User: The target is a Nudix hydrolase domain-containing protein from Phyllobacteriaceae, and the binder is a nanobody. How does the starting design sit on it?
Target sequence: MRSALRPSTLRSSPTPTVMERTRYGALPWRRTKQGEIKILLVTSRDEERWQLPSALTSDDRTPRQMAMTEAFEKAGVFGHLDPNPLGSYTSVLARPSTVVLYGLKVRGTLTHWPERVRRKRRWFFLNDAANAVTDLELKRLFSSLDANPGFLEPLREAA
Starting nanobody: QVQLQESGGGVVGPGGSLRLACAFSGRVTIIYVMAWFRQTPGEERDFVAAISWSDGSTSYGDFVEGRFTITRDNAKNTVNLQMNFLKPEDTADYYCAAMGITGGRRPYMYWGQGTQVTVSS

Modelled complex:
């Protein structure tokens, strides 16, 4: 099966009900010196699950501000945040929510950040990230990105 | 209530140096990090450098390649960016940013108004 464009299969969502919660988050990524893509995951507050940094909607922040702030607050990273969302997925954790994700090309990391003592962070190759998370939609997202990393970075050389 | 004011921008030839400064003012309970970003016309802001306010550790964007140094002065609430061996591609508006907490609220990222750096022959 070939999927040259995956945004509508993973990124489209129905109009949410008034009871559905929305979170905004980042998918922090970096290219290794060998050219491979790694992504950064953080543990949940109870340290039982690997996940992406996200937070519930806030009245005083735009979605991109929330994504950037959550990446630093939970993971201690900065970089170039895409202007448009990569897509969204439905989280099946204790409080179901729609998570809207922005790609974040990580340009810097710090060793001291707000949630450092409450969360671990770790860089994963995409296939390892897919194996590390338990959320089925997130597994599928990481596997899809592993098959088509150009969704994160338009720098796949077209010559 | 939080204000960041950049200074030190200007025009310099290739290979030259500039020192940017950012003064932070206003009521802040905790500062976690101060940082520099830059923006060229038509592009989003890109990360240049950051310094942790607690332990002084630093991080730099890949394009810096050892040419820039971020330092802090906690007593003056300032952060500086020493920029050496400047190249024409370093031409941009440089923005100071801080992440911190004011009045016991959640962390928020504050931005300055920017200072222009132009590298031309």
């Amino acid at each position: 099966m070939r999927s040259a464009l995956r945004p509508s299969t993973l990124r489209s969502s129905p109009t949410p009900t008034v009871m559905e919660r929305t979170r905004y988050g980042a998918l922090p990524w970096r290219r290794t010196k060998q050219g491979e893509i790694k992504i950064l995951l953080v543990t949940s507050r109870d340290e039982e699950r690997w996940q992406l940094p996200s937070a519930l909607t806030s009245d005083d922040r735009t979605p991109r501000q929330m994504a950037m702030t959550e990446a630093f607050e939970k993971a201690g990273v900065f970089g170039h945040l895409d202007p448009n969302p990569l897509g969204s997925y439905t989280s099946v954790l204790a409080r179901p929510s729609t998570v809207v994700l922005y790609g974040l090309k990580v340009r810097g990391t710090l060793t001291h950040w707000p949630e450092r003592v409450r969360r671990k962070r770790r860089w994963f190759f995409l296939n390892d990230a897919a194996n590390a998370v338990t959320d089925l939609e997130l597994k599928r997202l990481f596997s899809s990105l592993d098959a088509n990393p150009g969704f994160l970075e338009p720098l796949r050389e077209a010559a | 209530q939080v204000q960041l004011q950049e200074s030190g921008g200007g025009v310099v030839g290739p290979g030259g140096s500039l020192r940017l400064a950012c003064a932070f003012s206003g009521r802040v309970t905790i500062i976690y990090v101060m940082a520099w970003f830059r923006q060229t016309p038509g592009e989003e802001r890109d990360f240049v450098a950051a310094i942790s306010w607690s332990d002084g550790s630093t991080s730099y964007g890949d394009f810096v390649e050892g040419r820039f140094t971020i330092t802090r002065d906690n007593a003056k609430n300032t952060v500086n960016l020493q920029m050496n061996f400047l190249k024409p591609e370093d031409t941009a508006d440089y923005y100071c940013a801080a992440m911190g907490i004011t009045g016991g609220r959640r962390p928020y990222m504050y931005w300055g108004q920017g200072t222009q750096v132009t590298v031309s022959s």

Advisor: First, a caution: the structures are models and the verdicts come from predicted interface scores, so nothing here is a measured affinity. Residues are numbered sequentially along each chain.

In the model, the nanobody covers a helix and neighboring strands and loops of the target. Binder Tyr32 rests on target Phe72 and Pro114, and Val33 on Phe72 and Phe78. From the framework, Phe37 and Phe47 pack against Phe78, while Asp46 forms a salt bridge with target Arg107. In CDR2, the Ser54 side chain hydrogen-bonds to His112 and the Ser59 side chain to the backbone of Thr109. In CDR3, Met99 lies on Thr69 and Phe72, Met109 on Phe78, and Tyr108 on Arg61. Pro107 packs on Glu73, and its backbone hydrogen-bonds to Arg61. Binder Arg106 sits near that same Arg61, a like charge.

User: Consider a variant with isoleucine in place of Ser54 and alanine in place of Gly100. What happens?

Advisor: Ser54 has its hydrogen bond to target His112; Gly100, in CDR3, has no steady target contact. The variant is more likely to bind, by the model, so both mutations are carried forward. Ile54 now packs on His112, and Ala100 still touches nothing steadily. Elsewhere, Arg106 gains a salt bridge with target Glu73, and the backbones of Pro107 and Met109 hydrogen-bond to Thr69 and Gln65. The larger, apolar Ile54 probably covers His112 better, but the two mutations are not separated.

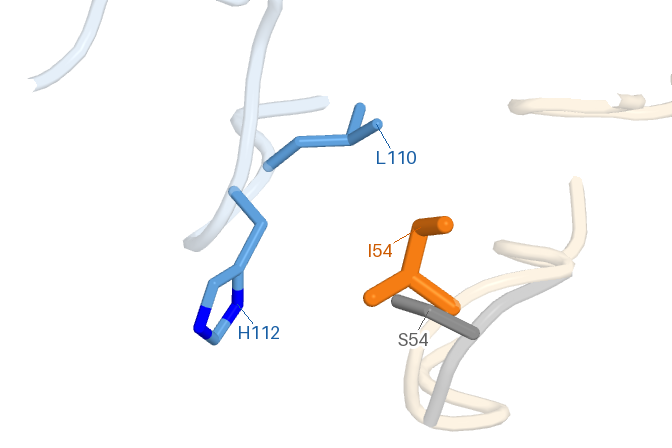
Close-up of isoleucine in place of Ser54, with the old side chain gray, the new one orange, and target residues Leu110 and His112 blue. Here and below, any dashes link polar atoms that lie close in one sampled model; a bond that most other predictions lack is treated as absent in the text.

User: Now take methionine in place of Tyr32, tyrosine in place of Ser52 and histidine in place of Ile54.

Advisor: Tyr32 packs on target Phe72 and Pro114, Ser52 only grazes Leu110, and Ile54 covers His112. The calculation strongly disfavors this variant, and the working design stays as it is. The model finds no placement it trusts, so there are no new contacts to interpret. Tyrosine is much bulkier than serine, so crowding at position 52 is one possible reason.

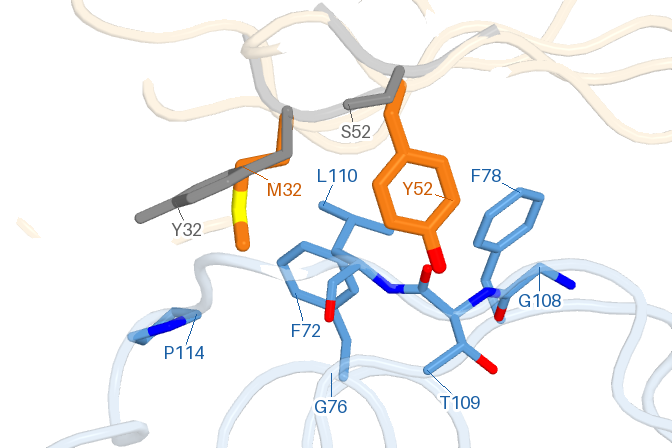
Close-up of methionine in place of Tyr32 and tyrosine in place of Ser52, laid onto the earlier pose, near target residues Phe72, Leu110 and Pro114.

User: What about tryptophan in place of both Tyr32 and Ile54, with asparagine in place of Asp55?

Advisor: The first two contacts are those just described; Asp55 adds a hydrogen bond to target Thr111. This variant ranks far worse, and none of it is kept. Yet the modelled contacts look healthy. Trp32 holds Phe72 and Pro114 and adds Trp113, Trp54 still covers His112, and Asn55 keeps the bond to Thr111. Tyr108 even gains a hydrogen bond to the backbone of Asp60. The contacts do not explain the result.

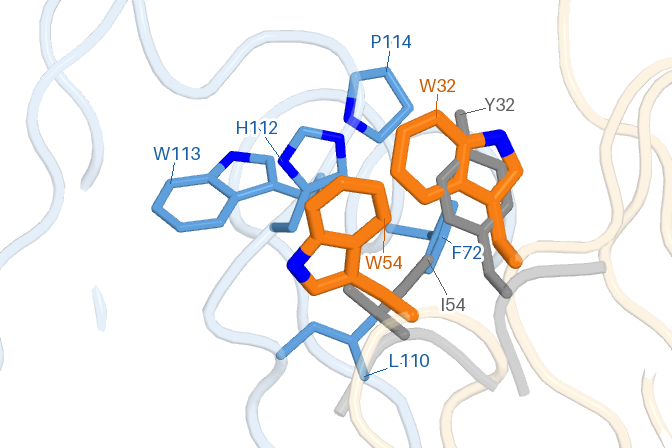
Close-up of tryptophan in place of Tyr32 and of Ile54, near target residues Phe72, His112, Trp113 and Pro114.

User: Turn to CDR3: phenylalanine in place of Met99, serine in place of Pro107, and phenylalanine in place of Met109.

Advisor: Met99 packs on target Met68 and Phe72, and Met109 on Met68, with a backbone hydrogen bond to Gln65. Pro107 packs on Phe72 and Glu73, and its backbone bonds to Arg61 and Thr69. Predicted affinity increases greatly, and all three mutations join the working design. Phe99 now reaches Thr69, Phe72, Glu73 and Pro114, while Phe109 covers Met68, Thr69, Phe72 and Phe78. Ser107 keeps the backbone bond to Arg61. The pose also shifts, giving binder Glu44 a salt bridge with Arg64 but costing Asp55 its bond to Thr111. Two broad aromatic rings probably suit this largely apolar patch, though the shift and the serine may contribute too.

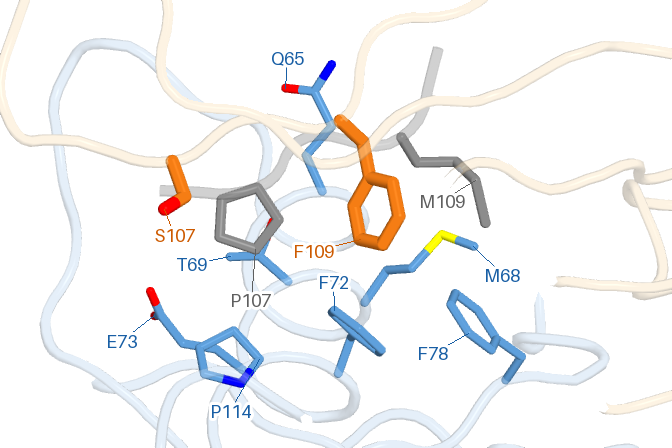
Close-up of serine in place of Pro107 and phenylalanine in place of Met109, near target residues Met68, Thr69, Phe72, Glu73 and Phe78.

User: Suppose methionine replaces Ser52, arginine replaces Ser107 and leucine replaces Phe109.

Advisor: Ser52 barely meets His112, Ser107 offers its backbone bond to Arg61, and Phe109 spans Met68, Thr69, Phe72 and Phe78. The combination is computed to be highly unfavorable, so the working design is unchanged. No reliable pose emerges, and the contacts cannot say which of the three is to blame.

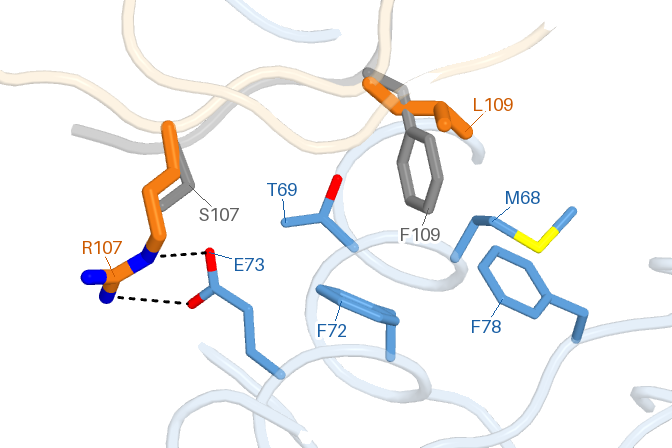
Close-up of leucine in place of Phe109 and arginine in place of Ser107, near target residues Met68, Thr69, Phe72, Glu73 and Phe78.

User: And tryptophan in place of Ser59 together with glutamate in place of Ser107?

Advisor: The Ser59 side chain hydrogen-bonds to the backbone of target Thr109 and packs on Leu110; Ser107 still has its backbone bond to Arg61. By the model, the variant is much less likely to bind, and both serines stay. Again the model cannot place the binder with confidence. A large, mostly apolar tryptophan is probably a poor substitute for a small polar serine at 59, but glutamate changes at the same time.

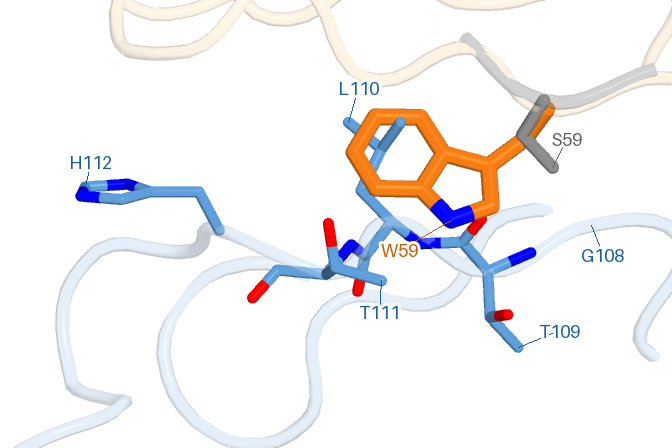
Close-up of tryptophan in place of Ser59, laid onto the earlier pose, near target residues Thr109, Leu110 and His112.

User: Next, proline in place of Val33, glycine in place of Ile54 and glycine in place of Tyr108.

Advisor: Val33 packs on target Phe72, Phe78 and Leu110, and Ile54 on His112. Tyr108 packs on Asp60 and Arg61 and hydrogen-bonds to Asp60. Predicted affinity decreases sharply, and the working design keeps all three residues. There is no dependable pose to inspect. Glycine at 54 has no side chain to cover His112, which may be part of the cost.

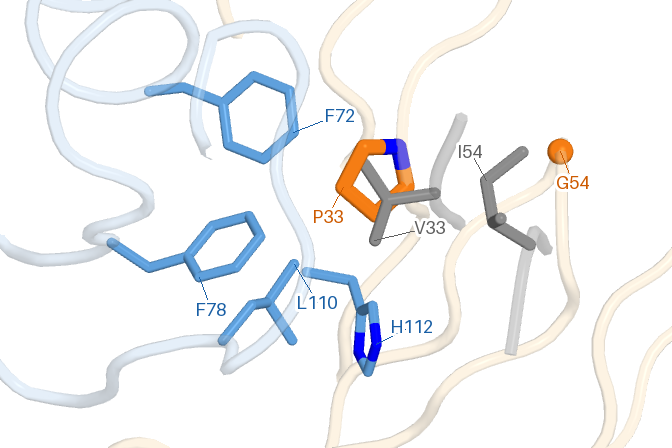
Close-up of proline in place of Val33 and glycine in place of Ile54, near target residues Phe72, Phe78, Leu110 and His112.

User: What if Val33 becomes alanine instead, with glycine in place of Ile101 and of Tyr108?

Advisor: Val33 and Tyr108 have the contacts just given, and Ile101 has no steady one. The calculation favors this variant, and all three mutations are carried forward. Ala33 keeps only Phe72, and Gly108 merely brushes Arg61 and Thr69. In exchange, Ala50 packs on Leu110, and Arg106 gains a salt bridge with Glu70 and a backbone hydrogen bond to Arg61. Binder Asp62 loses its salt bridge with Arg107. The new charge pairing at Arg106 may outweigh the lost packing. Gly108 also appears in the previous variant, so it is not ruinous in itself.

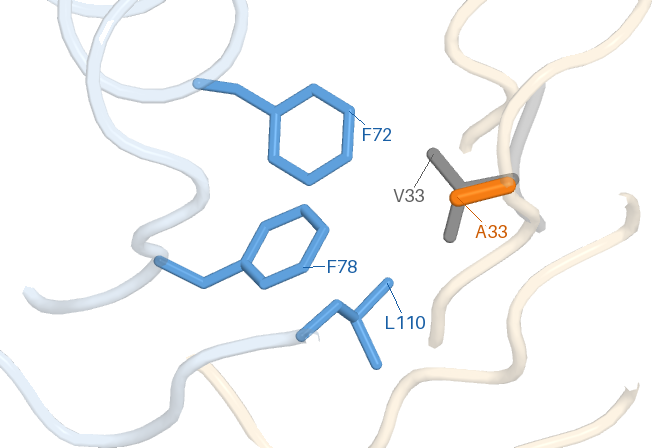
Close-up of alanine in place of Val33, near target residues Phe72, Phe78 and Leu110.

User: How does leucine in place of Asp55 fare alongside glutamate in place of Arg106?

Advisor: Asp55 hydrogen-bonds to and packs on His112, while Arg106 pairs with Glu70 and bonds to Arg61 through its backbone. The pair ranks far worse, leaving the working design untouched, and the model gives no trustworthy pose. Glutamate at 106 would swap an attraction to Glu70 for a like charge, a probable penalty, though leucine may add its own.

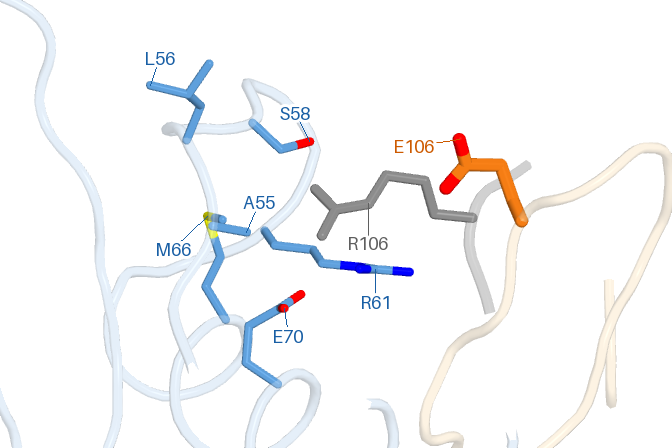
Close-up of glutamate in place of Arg106, laid onto the earlier pose, near target residues Arg61, Met66 and Glu70.

User: Try glycine in place of Ala50, arginine in place of Ser107 and leucine in place of Phe109.

Advisor: Ala50 packs on Phe78 and Leu110, Ser107 has its backbone bond to Arg61, and Phe109 covers its four-residue patch. This one ranks about level with the working design, which therefore stays. Gly50 barely meets Leu110, and Leu109 keeps Met68 and Phe78 but loses Thr69 and Phe72. Arg107 retains the backbone bond and adds salt bridges with Glu73 and Glu115, which may offset the thinner packing. Arg107 and Leu109 also appear in the failed variant with Met52, so in the present background, at least, those two can be tolerated together.

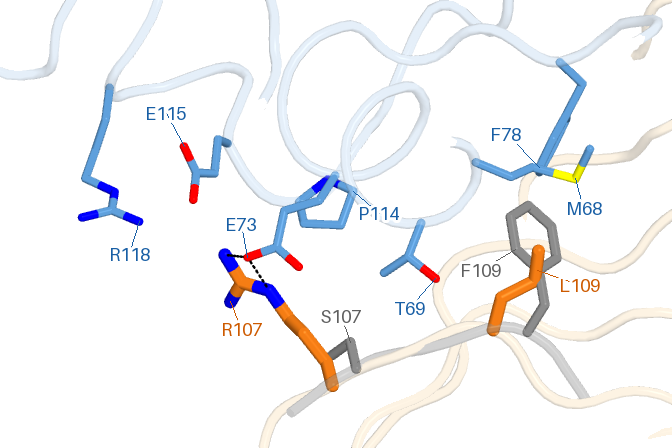
Close-up of arginine in place of Ser107 and leucine in place of Phe109, near target residues Met68, Glu73, Phe78, Glu115 and Arg118.

User: What follows from asparagine in place of Ser59 and histidine in place of Phe109?

Advisor: At stake are Ser59's hydrogen bond to the Thr109 backbone and Phe109's packing on Met68, Thr69, Phe72 and Phe78. The calculation heavily disfavors the change, and neither mutation is kept. Asn59 only grazes Thr109, and His109 has no steady contact. The pose shifts: Tyr32 gains Phe72 and Trp113, but Ala33 loses Phe72. Histidine is more polar than phenylalanine, so it probably suits this greasy patch less.

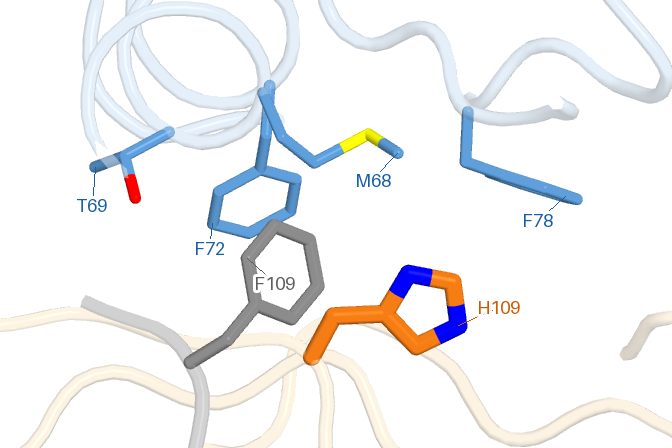
Close-up of histidine in place of Phe109, near target residues Met68, Thr69, Phe72 and Phe78.

User: And glycine in place of both Ser59 and Ser107?

Advisor: Ser59 contributes a side-chain bond to Thr109, Ser107 a backbone bond to Arg61. The double glycine variant is computed to be unfavorable, clearly though not drastically, and the working design stands. Gly107 keeps its backbone bond, whereas Gly59 only skims Thr109 and Leu110. Arg106 loses its own backbone bond to Arg61. Glycine has no side chain to replace Ser59's hydrogen bond, a likely part of the loss.

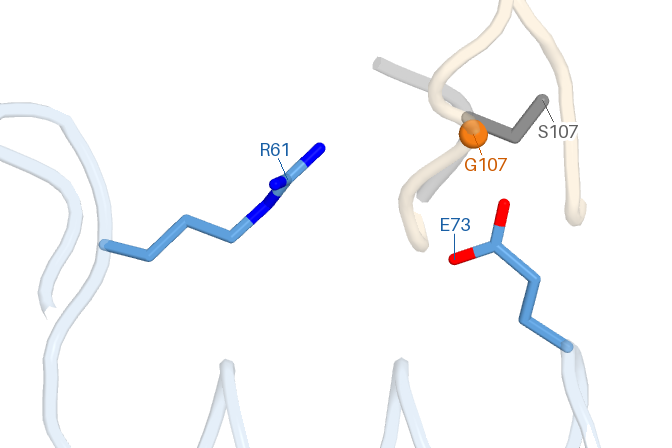
Close-up of glycine in place of Ser107, near target residues Arg61 and Glu73.

User: Now histidine in place of Tyr32, valine in place of Thr58 and arginine in place of Ser59.

Advisor: Tyr32 packs on Pro114, Thr58 barely meets Leu110, and Ser59 holds the Thr109 backbone. The model rates this variant much less likely to bind, so nothing changes in the working design. With no confident placement, the cause stays open; a long, charged arginine in place of small Ser59 is one suspect.

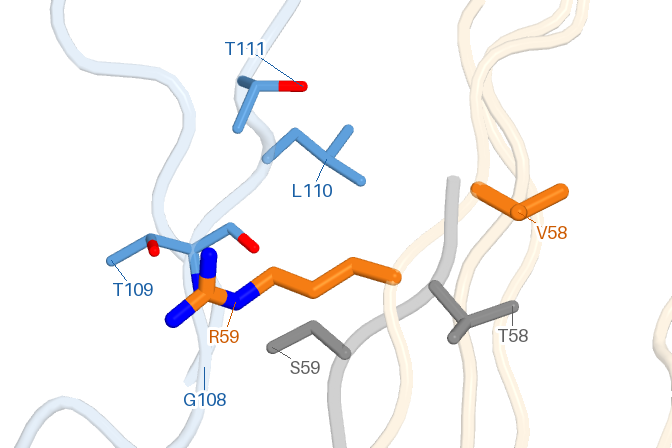
Close-up of arginine in place of Ser59 and valine in place of Thr58, near target residues Gly108, Thr109, Leu110 and Thr111.

User: Does arginine in place of Ser59 look different when paired with valine in place of Phe109?

Advisor: The contacts at risk are again the Thr109 bond and the Phe109 patch. Predicted affinity falls steeply, and both original residues remain. Arg59 only skims Arg107, Gly108 and Thr109, and Val109 reaches Phe72 alone. The pose shifts, with Tyr32 gaining Phe72, His112 and Trp113 while Phe37 loses Phe78. Valine is probably too small to fill phenylalanine's place.

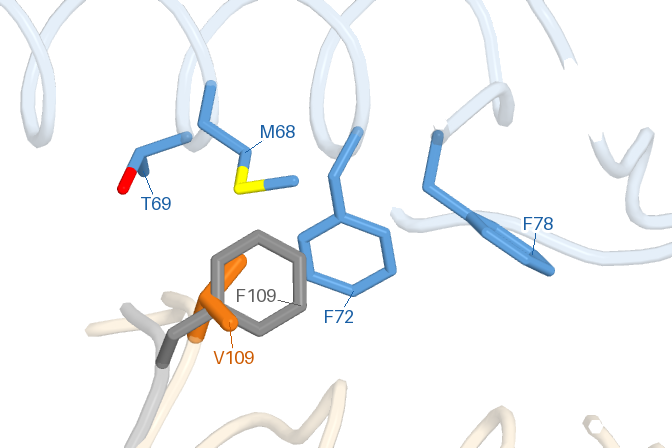
Close-up of valine in place of Phe109, near target residues Met68, Thr69, Phe72 and Phe78.

User: Consider serine in place of Tyr32, with asparagine in place of Ser52 and of Asp55.

Advisor: Tyr32 packs on Pro114, Ser52 barely touches Leu110 and His112, and Asp55 hydrogen-bonds to and packs on His112. This variant ranks worse, by a plain margin, and is not adopted. The Asn52 side chain gains a hydrogen bond to the His112 backbone, but Ser32 and Asn55 make only faint contact. Ala50 loses Leu110 and Ile54 loses His112. One new polar bond probably does not repay that lost packing.

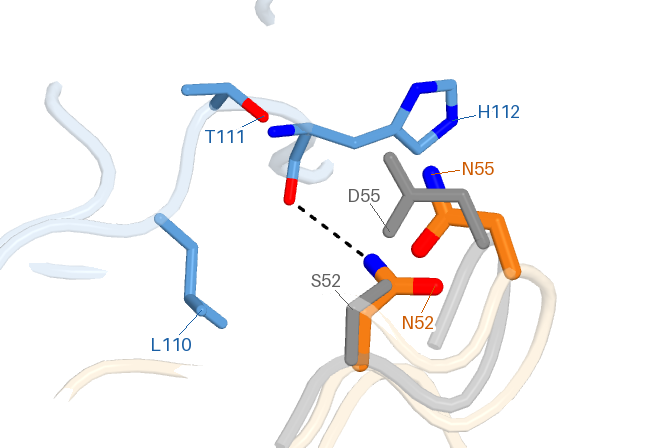
Close-up of asparagine in place of Asp55 and of Ser52, near target residues Leu110, Thr111 and His112.

User: Which design stands best at the end, and how does it differ from the start?

Advisor: The best is the variant that brought in Ala33, Gly101 and Gly108, on top of Ile54, Phe99, Ala100, Ser107 and Phe109. It ranks far better than the starting design, by prediction only.
Final nanobody: QVQLQESGGGVVGPGGSLRLACAFSGRVTIIYAMAWFRQTPGEERDFVAAISWIDGSTSYGDFVEGRFTITRDNAKNTVNLQMNFLKPEDTADYYCAAFAGTGGRRSGFYWGQGTQVTVSS

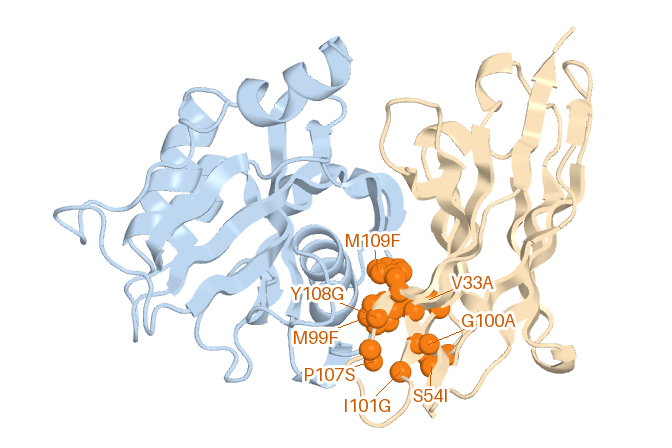
The whole final complex, with the target pale blue, the binder pale orange, and side chains that differ from the start shown as orange spheres.

User: So what does this target want from a binder?

Advisor: The predictions favor broad apolar side chains against Met68, Thr69, Phe72 and Phe78. Phe99 and Phe109 fill that role, though they arrived together with Ser107. At 109, leucine holds level in one combination, while histidine and valine appear only in much weaker ones. Framework Phe37 and Phe47 add to the packing around Phe78 and were never varied.

Position 59 favors a small polar side chain that can bond to the Thr109 backbone. Tryptophan, asparagine, glycine and arginine all rank worse there, though always with a companion mutation. Near His112, the predictions favor Ile54 and Asp55; every replacement tried at either, once in place, comes in a losing combination. The same is true of Tyr32, which packs on Pro114.

Charge should be matched: Glu44 to Arg64, Asp46 to Arg107, and Arg106 to Glu70. Only Arg106 was tested, and its reversal came with a second mutation. Position 107 bonds to Arg61 through its backbone, so its side chain has some freedom: arginine is tolerated in one setting. Positions 33, 101 and 108 accept small residues in the best design.

What to avoid, then, is bulk or a missing side chain at 59, small or polar replacements for Phe109, and like charges facing each other. Good-looking contacts are not enough either, as the double tryptophan variant shows.